A glutamate on a helix of the cell division protein FtsQ/DivIB from Cellulomonas sat where two loops of a 118-residue nanobody met. Though credible, the structures and binding effects described here were all computed, and none was measured.

Target sequence: EGVQVGRADAPPDGLPAVDVPVGDERTLTAVLRVLEQLPPDLLGQVQSVAARTQDTVTMQLRDGPQVDWGSADETPLKVAVLGALRAAPEAAGASVLDVSAPRMPITR

Starting nanobody: QVQLQESGGGLVQAGGSLRLSCAGSGRMTSNMIMAWFRQAPGKEREFVSSISLGRRLLVYRDSVKGRFTIARDNAANAVYLQMNSLKPEDTAVYYCAAIEFYPEDFYWGQGTQVTVSS

Numbering runs sequentially along each chain, with no antibody scheme, and all mutations are in the binder. That glutamate, the target's E36, initially met the binder's S52 and R55 in CDR2 and F101 in CDR3.

## R56G+L57E

The R56G+L57E variant was predicted to underperform the running best, the starting nanobody, by a wide margin, and could not be placed reliably. In CDR2, R56 had only grazed the target, while L57 had rested against the target's V5, R7 and L35. A charge beside hydrophobic residues was a plausible cause, though glycine may also have loosened the loop.

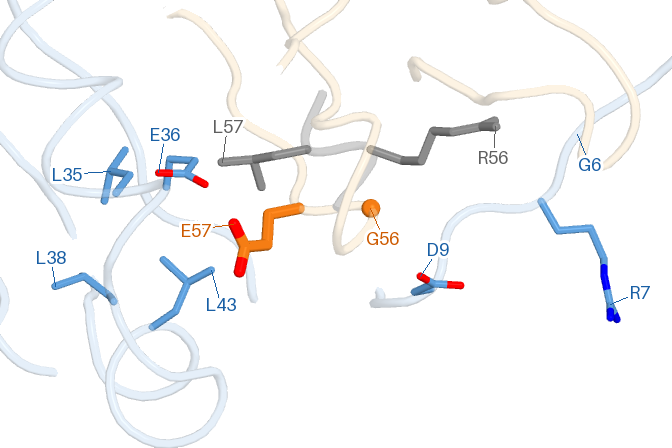
R56G+L57E near the target's R7, L35 and E36, with old side chains gray, new ones orange and target residues blue. In every panel, a dashed line is a polar contact in that particular model; only those that persist from model to model count as bonds in the text.

## R55Q

What R55Q produced was weaker predicted binding. R55 had hydrogen bonded to the target's backbone at L35, E36 and L38, where the helix ends. Glutamine kept the bonds to E36 and L38 and removed a like-charge pairing with the target's R7, but lost L35. Arginine's reach and positive charge probably suited the exposed carbonyls of a helix end better.

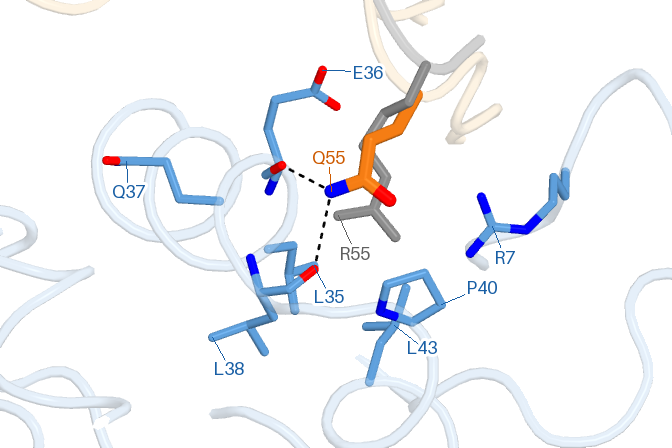
R55Q beside the target's R7, L35, E36 and L38.

## S30N+E104I

For S30N+E104I, the predicted call was worse. S30 in CDR1 had just brushed the target's E36, and asparagine found no lasting partner. In CDR3, I104 kept contact with the target's T29 and gained a backbone hydrogen bond to R26, but gave up the salt bridge to R33. That loss may have mattered, although neither mutation was tested alone.

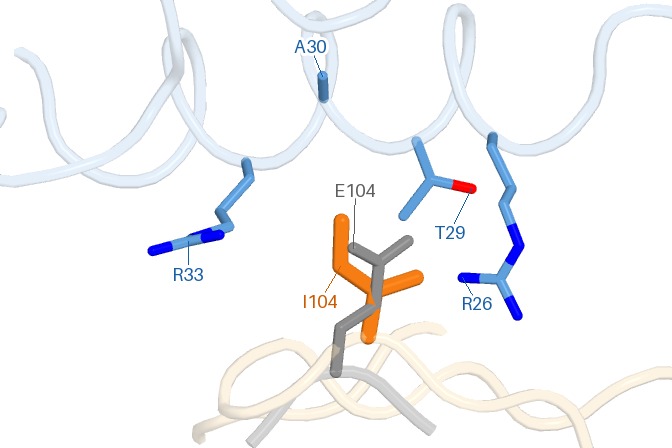
E104I with the target's R26, T29 and R33.

## R55H

Compared with the running best, R55H produced much looser binding in the model. Histidine still lay against the target's E36 but made none of arginine's hydrogen bonds. Its ring was presumably too short to cap the helix.

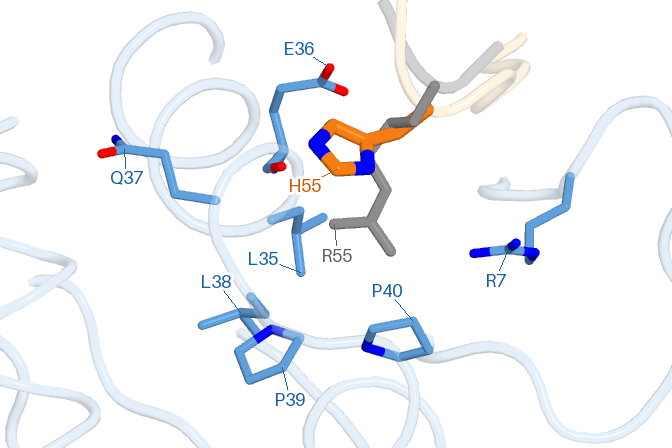
R55H near the target's L35, E36 and L38.

## R55L+I99R

The R55L+I99R variant's computed binding fell far below the running best, with no dependable docking. Leucine's side chain could not donate R55's hydrogen bonds, and in CDR3 a long, charged residue replaced the isoleucine touching the target's T29. Either could have been responsible.

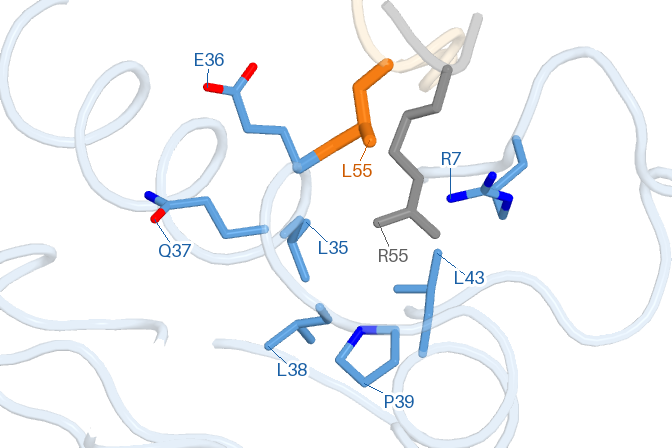
R55L by the target's L35, E36 and L38.

## L57Y

L57Y yielded far weaker predicted binding. Tyrosine traded the target's V5 and R7 for E36 and L43, kept L35, and hydrogen bonded to L32 and E36. Meanwhile the binder's R55 lost its bond to the target's L35, and V59 lost contact with the target's L32. The larger ring seemed to make its contacts at its neighbours' expense.

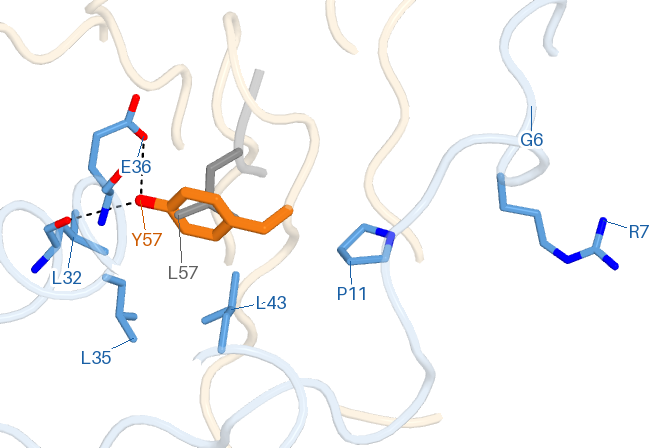
L57Y among the target's L32, L35, E36 and L43.

## L57Q+E104Q

The computed call on L57Q+E104Q was far worse, and no convincing complex emerged. One glutamine brought a polar group to the target's V5 and L35, and the other removed the charge that had paired with the target's R33. Their effects could not be separated.

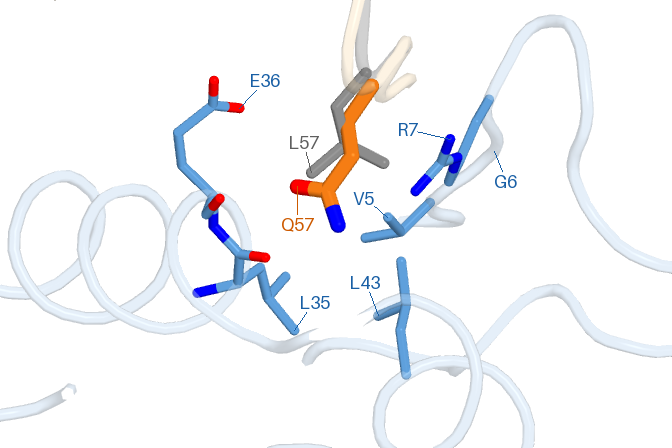
L57Q, laid onto the earlier design's pose, near the target's V5, R7 and L35.

## R55L+L58I

R55L+L58I gave much looser predicted binding than the running best. I58 preserved the backbone pairing with the target's G6 and added contact with A8. L55 stayed against the target's E36, bonded through its own backbone, but lost arginine's side-chain hydrogen bonds, making it the likelier culprit.

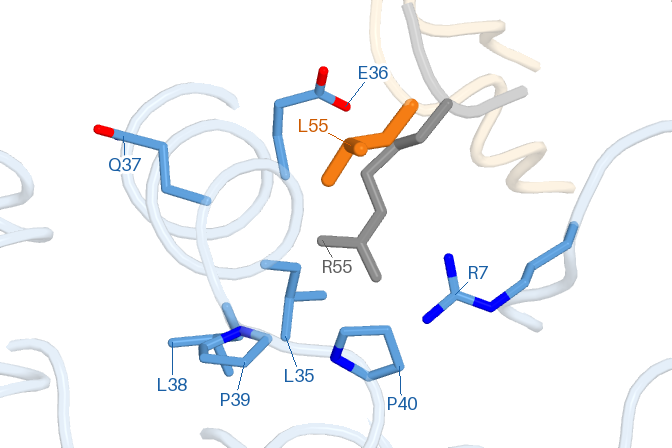
R55L against the target's E36, with L35 and L38 nearby.

## R55A

The R55A variant was predicted to underperform the running best badly. Alanine let go of the helix end and merely skimmed the target's D9. The nanobody moved, and its framework F37 left the target's L28, suggesting that arginine had helped position the whole binder.

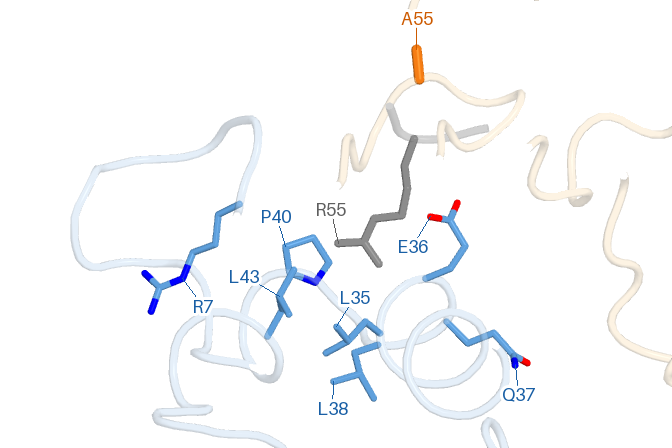
R55A with the target's L35, E36 and L38.

## F101L+F106Y

What F101L+F106Y produced was tighter predicted binding, and it became the running best. In CDR3, L101 kept phenylalanine's contacts with the target's L32, R33 and E36 and added a backbone hydrogen bond to R33. Y106 remained against the target's E25, now hydrogen bonding to its backbone and to T29.

The nanobody also resettled: its I33 reached the target's E36 and its E104 bonded to T29, while its R45 lost a salt bridge to the target's E25. A smaller hydrophobic group and an added hydroxyl may have fitted the helix better, but neither was isolated here.

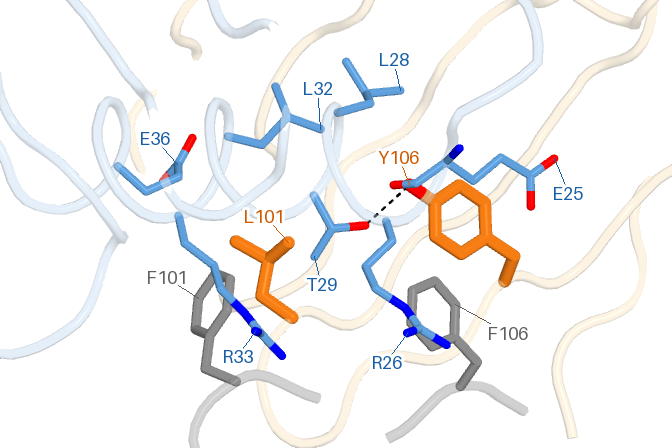
F101L+F106Y along the target's E25, T29, L32, R33 and E36.

## I33K+R55Y

For I33K+R55Y, the predicted call was far worse, with no trustworthy placement. Lysine put a charge where I33 in CDR1 had touched the target's L32 and E36, and tyrosine replaced the helix-capping arginine. Both were plausible liabilities.

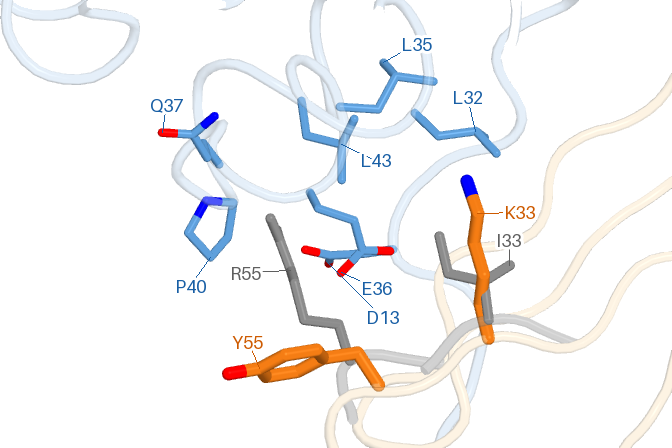
I33K+R55Y, laid onto the earlier design's pose, near the target's L32, L35 and E36.

## S52N

Against the running best, S52N produced tighter modelled binding and was carried forward. Serine had hydrogen bonded to the target's E36, which asparagine hardly touched. The gains lay elsewhere in CDR2: R55 formed a salt bridge with the target's D13, and R56 met the target's P12 and paired backbones with D13. Asparagine may have favored a loop shape that engaged this stretch, outweighing lost contacts with E36 and L15.

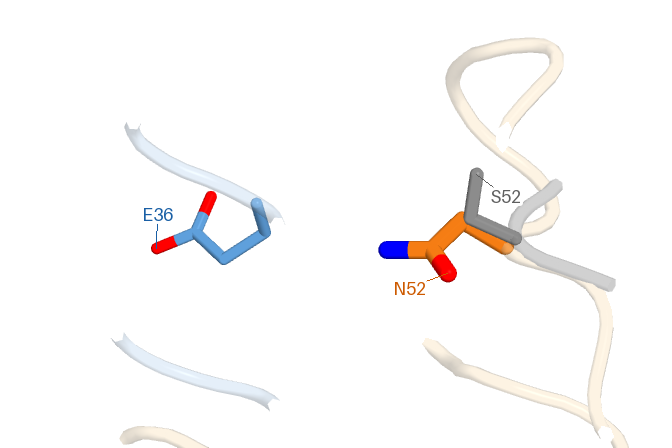
S52N beside the target's E36.

## R55W+L101M

The R55W+L101M variant's predicted binding trailed the running best by far. M101 kept leucine's contacts and added the target's T29. W55 lay against the target's E36, P40 and L43 but lost the D13 salt bridge and the bonds to the helix end. The binder's R56 and L58 also lost their backbone pairing with the target's D13 and G14, pointing to position 55 as the probable cause.

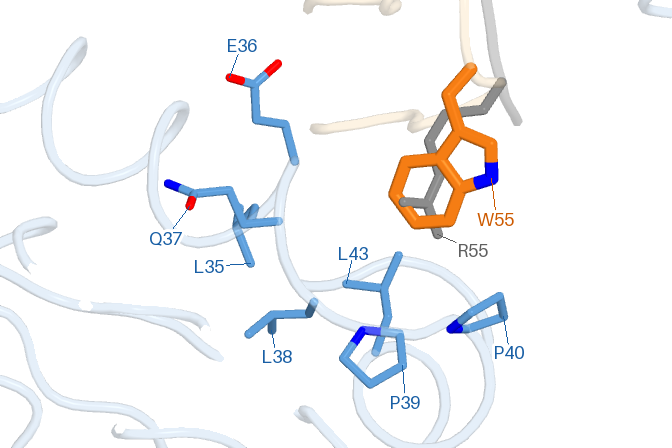
R55W by the target's E36, P40 and L43.

## R55V+L101W

R55V+L101W led to far weaker computed binding and no reliable arrangement. Valine could neither pair with the target's D13 nor cap the helix. Tryptophan may also have crowded the target's L32, R33 and E36, where leucine had fitted.

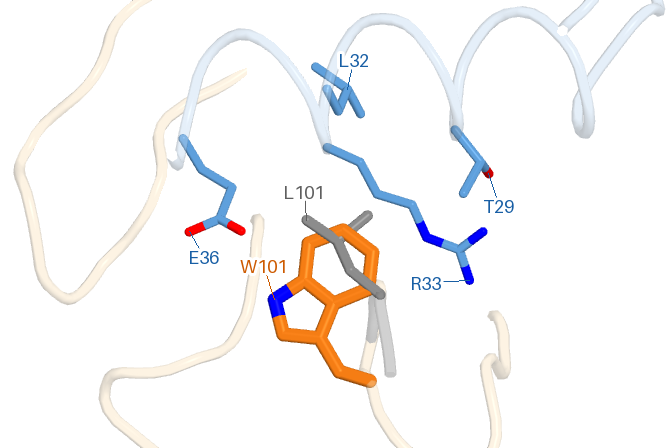
L101W, laid onto the earlier design's pose, near the target's L32, R33 and E36.

## P103R

The predicted call on P103R was worse. This CDR3 proline had been only marginally in touch with the target's R33, and arginine made no persistent contact. The binder's E104 swapped a hydrogen bond to the target's T29 for a salt bridge to R33. The contacts did not clearly explain the decline, though proline may have been bracing the loop.

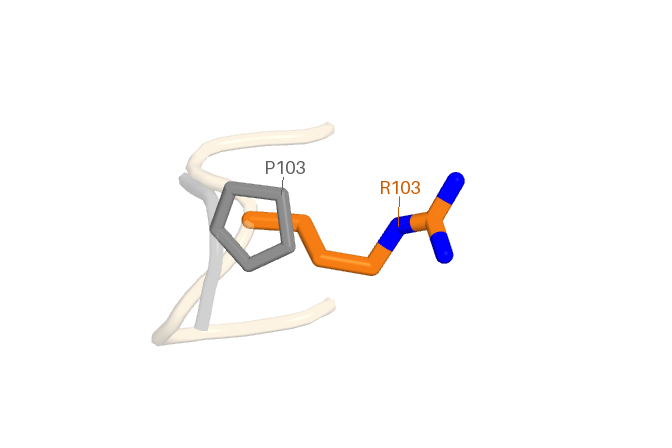
P103R, with no target residue close enough to be drawn.

## Y106F

Compared with the running best, Y106F produced about equivalent predicted binding, and tyrosine was retained. Phenylalanine stayed against the target's E25 without the hydrogen bonds to E25 and T29. The hydroxyl therefore looked dispensable in this background, hinting that F101L had mattered more in the earlier pair.

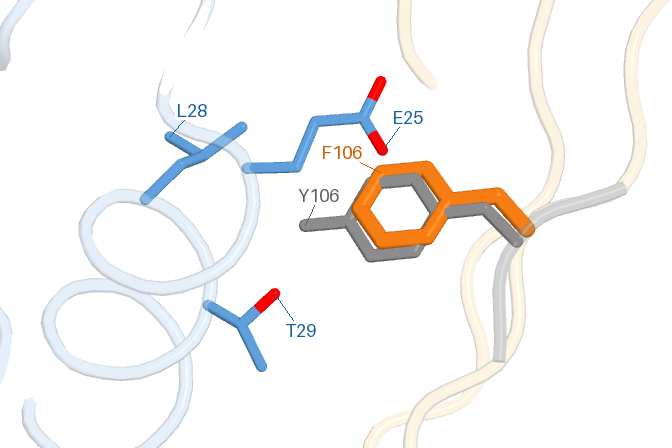
Y106F next to the target's E25, L28 and T29.

## L57D+I99L

The L57D+I99L variant was predicted to underperform the running best severely, and its position on the target was unresolved. L57 had by now nestled among the target's P16, L35 and L43, whereas I99 scarcely reached the target's L32. Putting aspartate in that hydrophobic patch was the more likely problem.

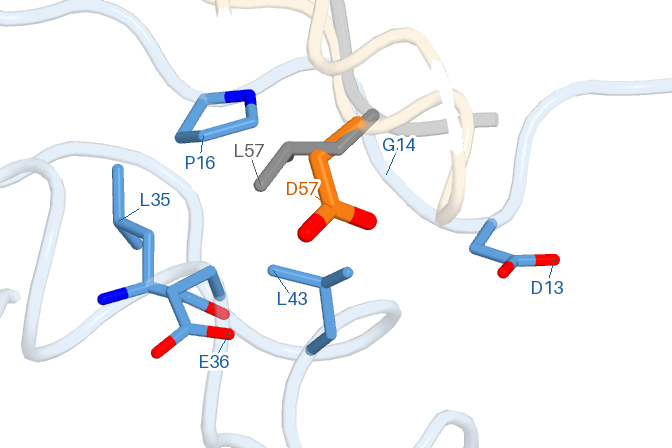
L57D, laid onto the earlier design's pose, near the target's P16, L35 and L43.

## I33Y+E104D

What I33Y+E104D produced was weaker predicted binding. Y33 still touched the target's L32, and D104 kept the hydrogen bond to T29 while escaping the like charge of the target's E25. The binder's V59 and K65 lost contact with the target's L35 and L15, respectively. Tyrosine's bulk may have nudged the interface apart, but the local contacts gave no clear answer.

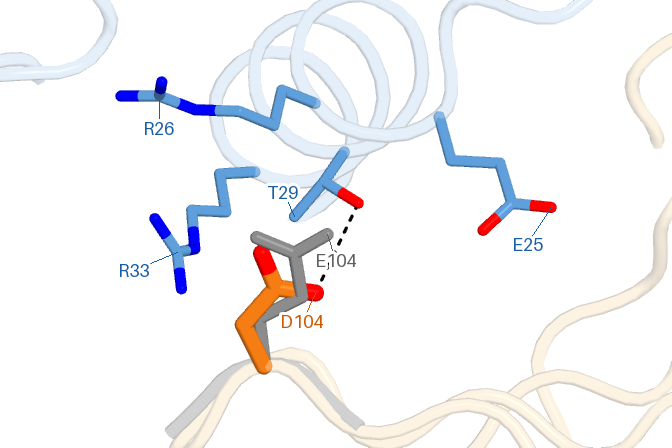
E104D near the target's E25, T29 and R33.

## What the target wanted

The best design carried S52N+F101L+F106Y, had a confidently modelled interface, and was predicted to bind far better than the start.

Final nanobody: QVQLQESGGGLVQAGGSLRLSCAGSGRMTSNMIMAWFRQAPGKEREFVSSINLGRRLLVYRDSVKGRFTIARDNAANAVYLQMNSLKPEDTAVYYCAAIELYPEDYYWGQGTQVTVSS

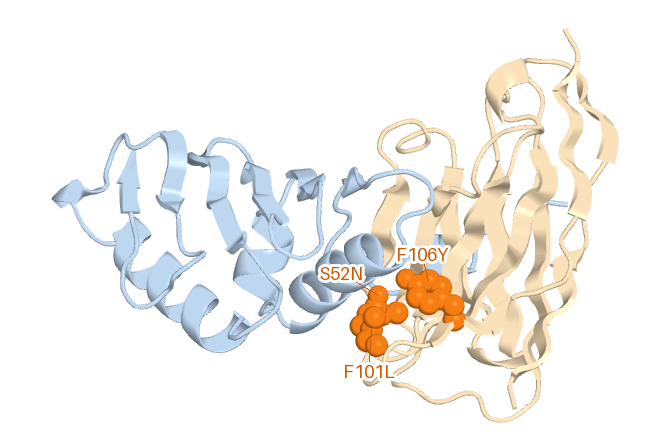
The whole final complex, with the target pale blue, the binder pale orange and side chains that differ from the start as orange spheres.

The predictions favored arginine at binder position 55, capping the target's helix at E36 and L38 and pairing with D13. Every variant that replaced it fared worse. They also favored leucine at 57, against the target's P16, L35 and L43, and asparagine at 52. The binder's R56, L58, Y60 and D62 paired backbones with the target between D13 and V18.

Along the target's helix, the favored design placed a medium-sized hydrophobic residue at 101, against L32, R33 and E36, and either tyrosine or phenylalanine at 106, against E25. It kept I33, P103 and E104, although 33 and 104 were only ever changed alongside other positions. The predictions argued against losing R55, against an aromatic ring at 57 and, less directly, against polar or charged groups there. New hydrogen bonds or contacts did not pay when the surrounding CDR2 interactions were lost.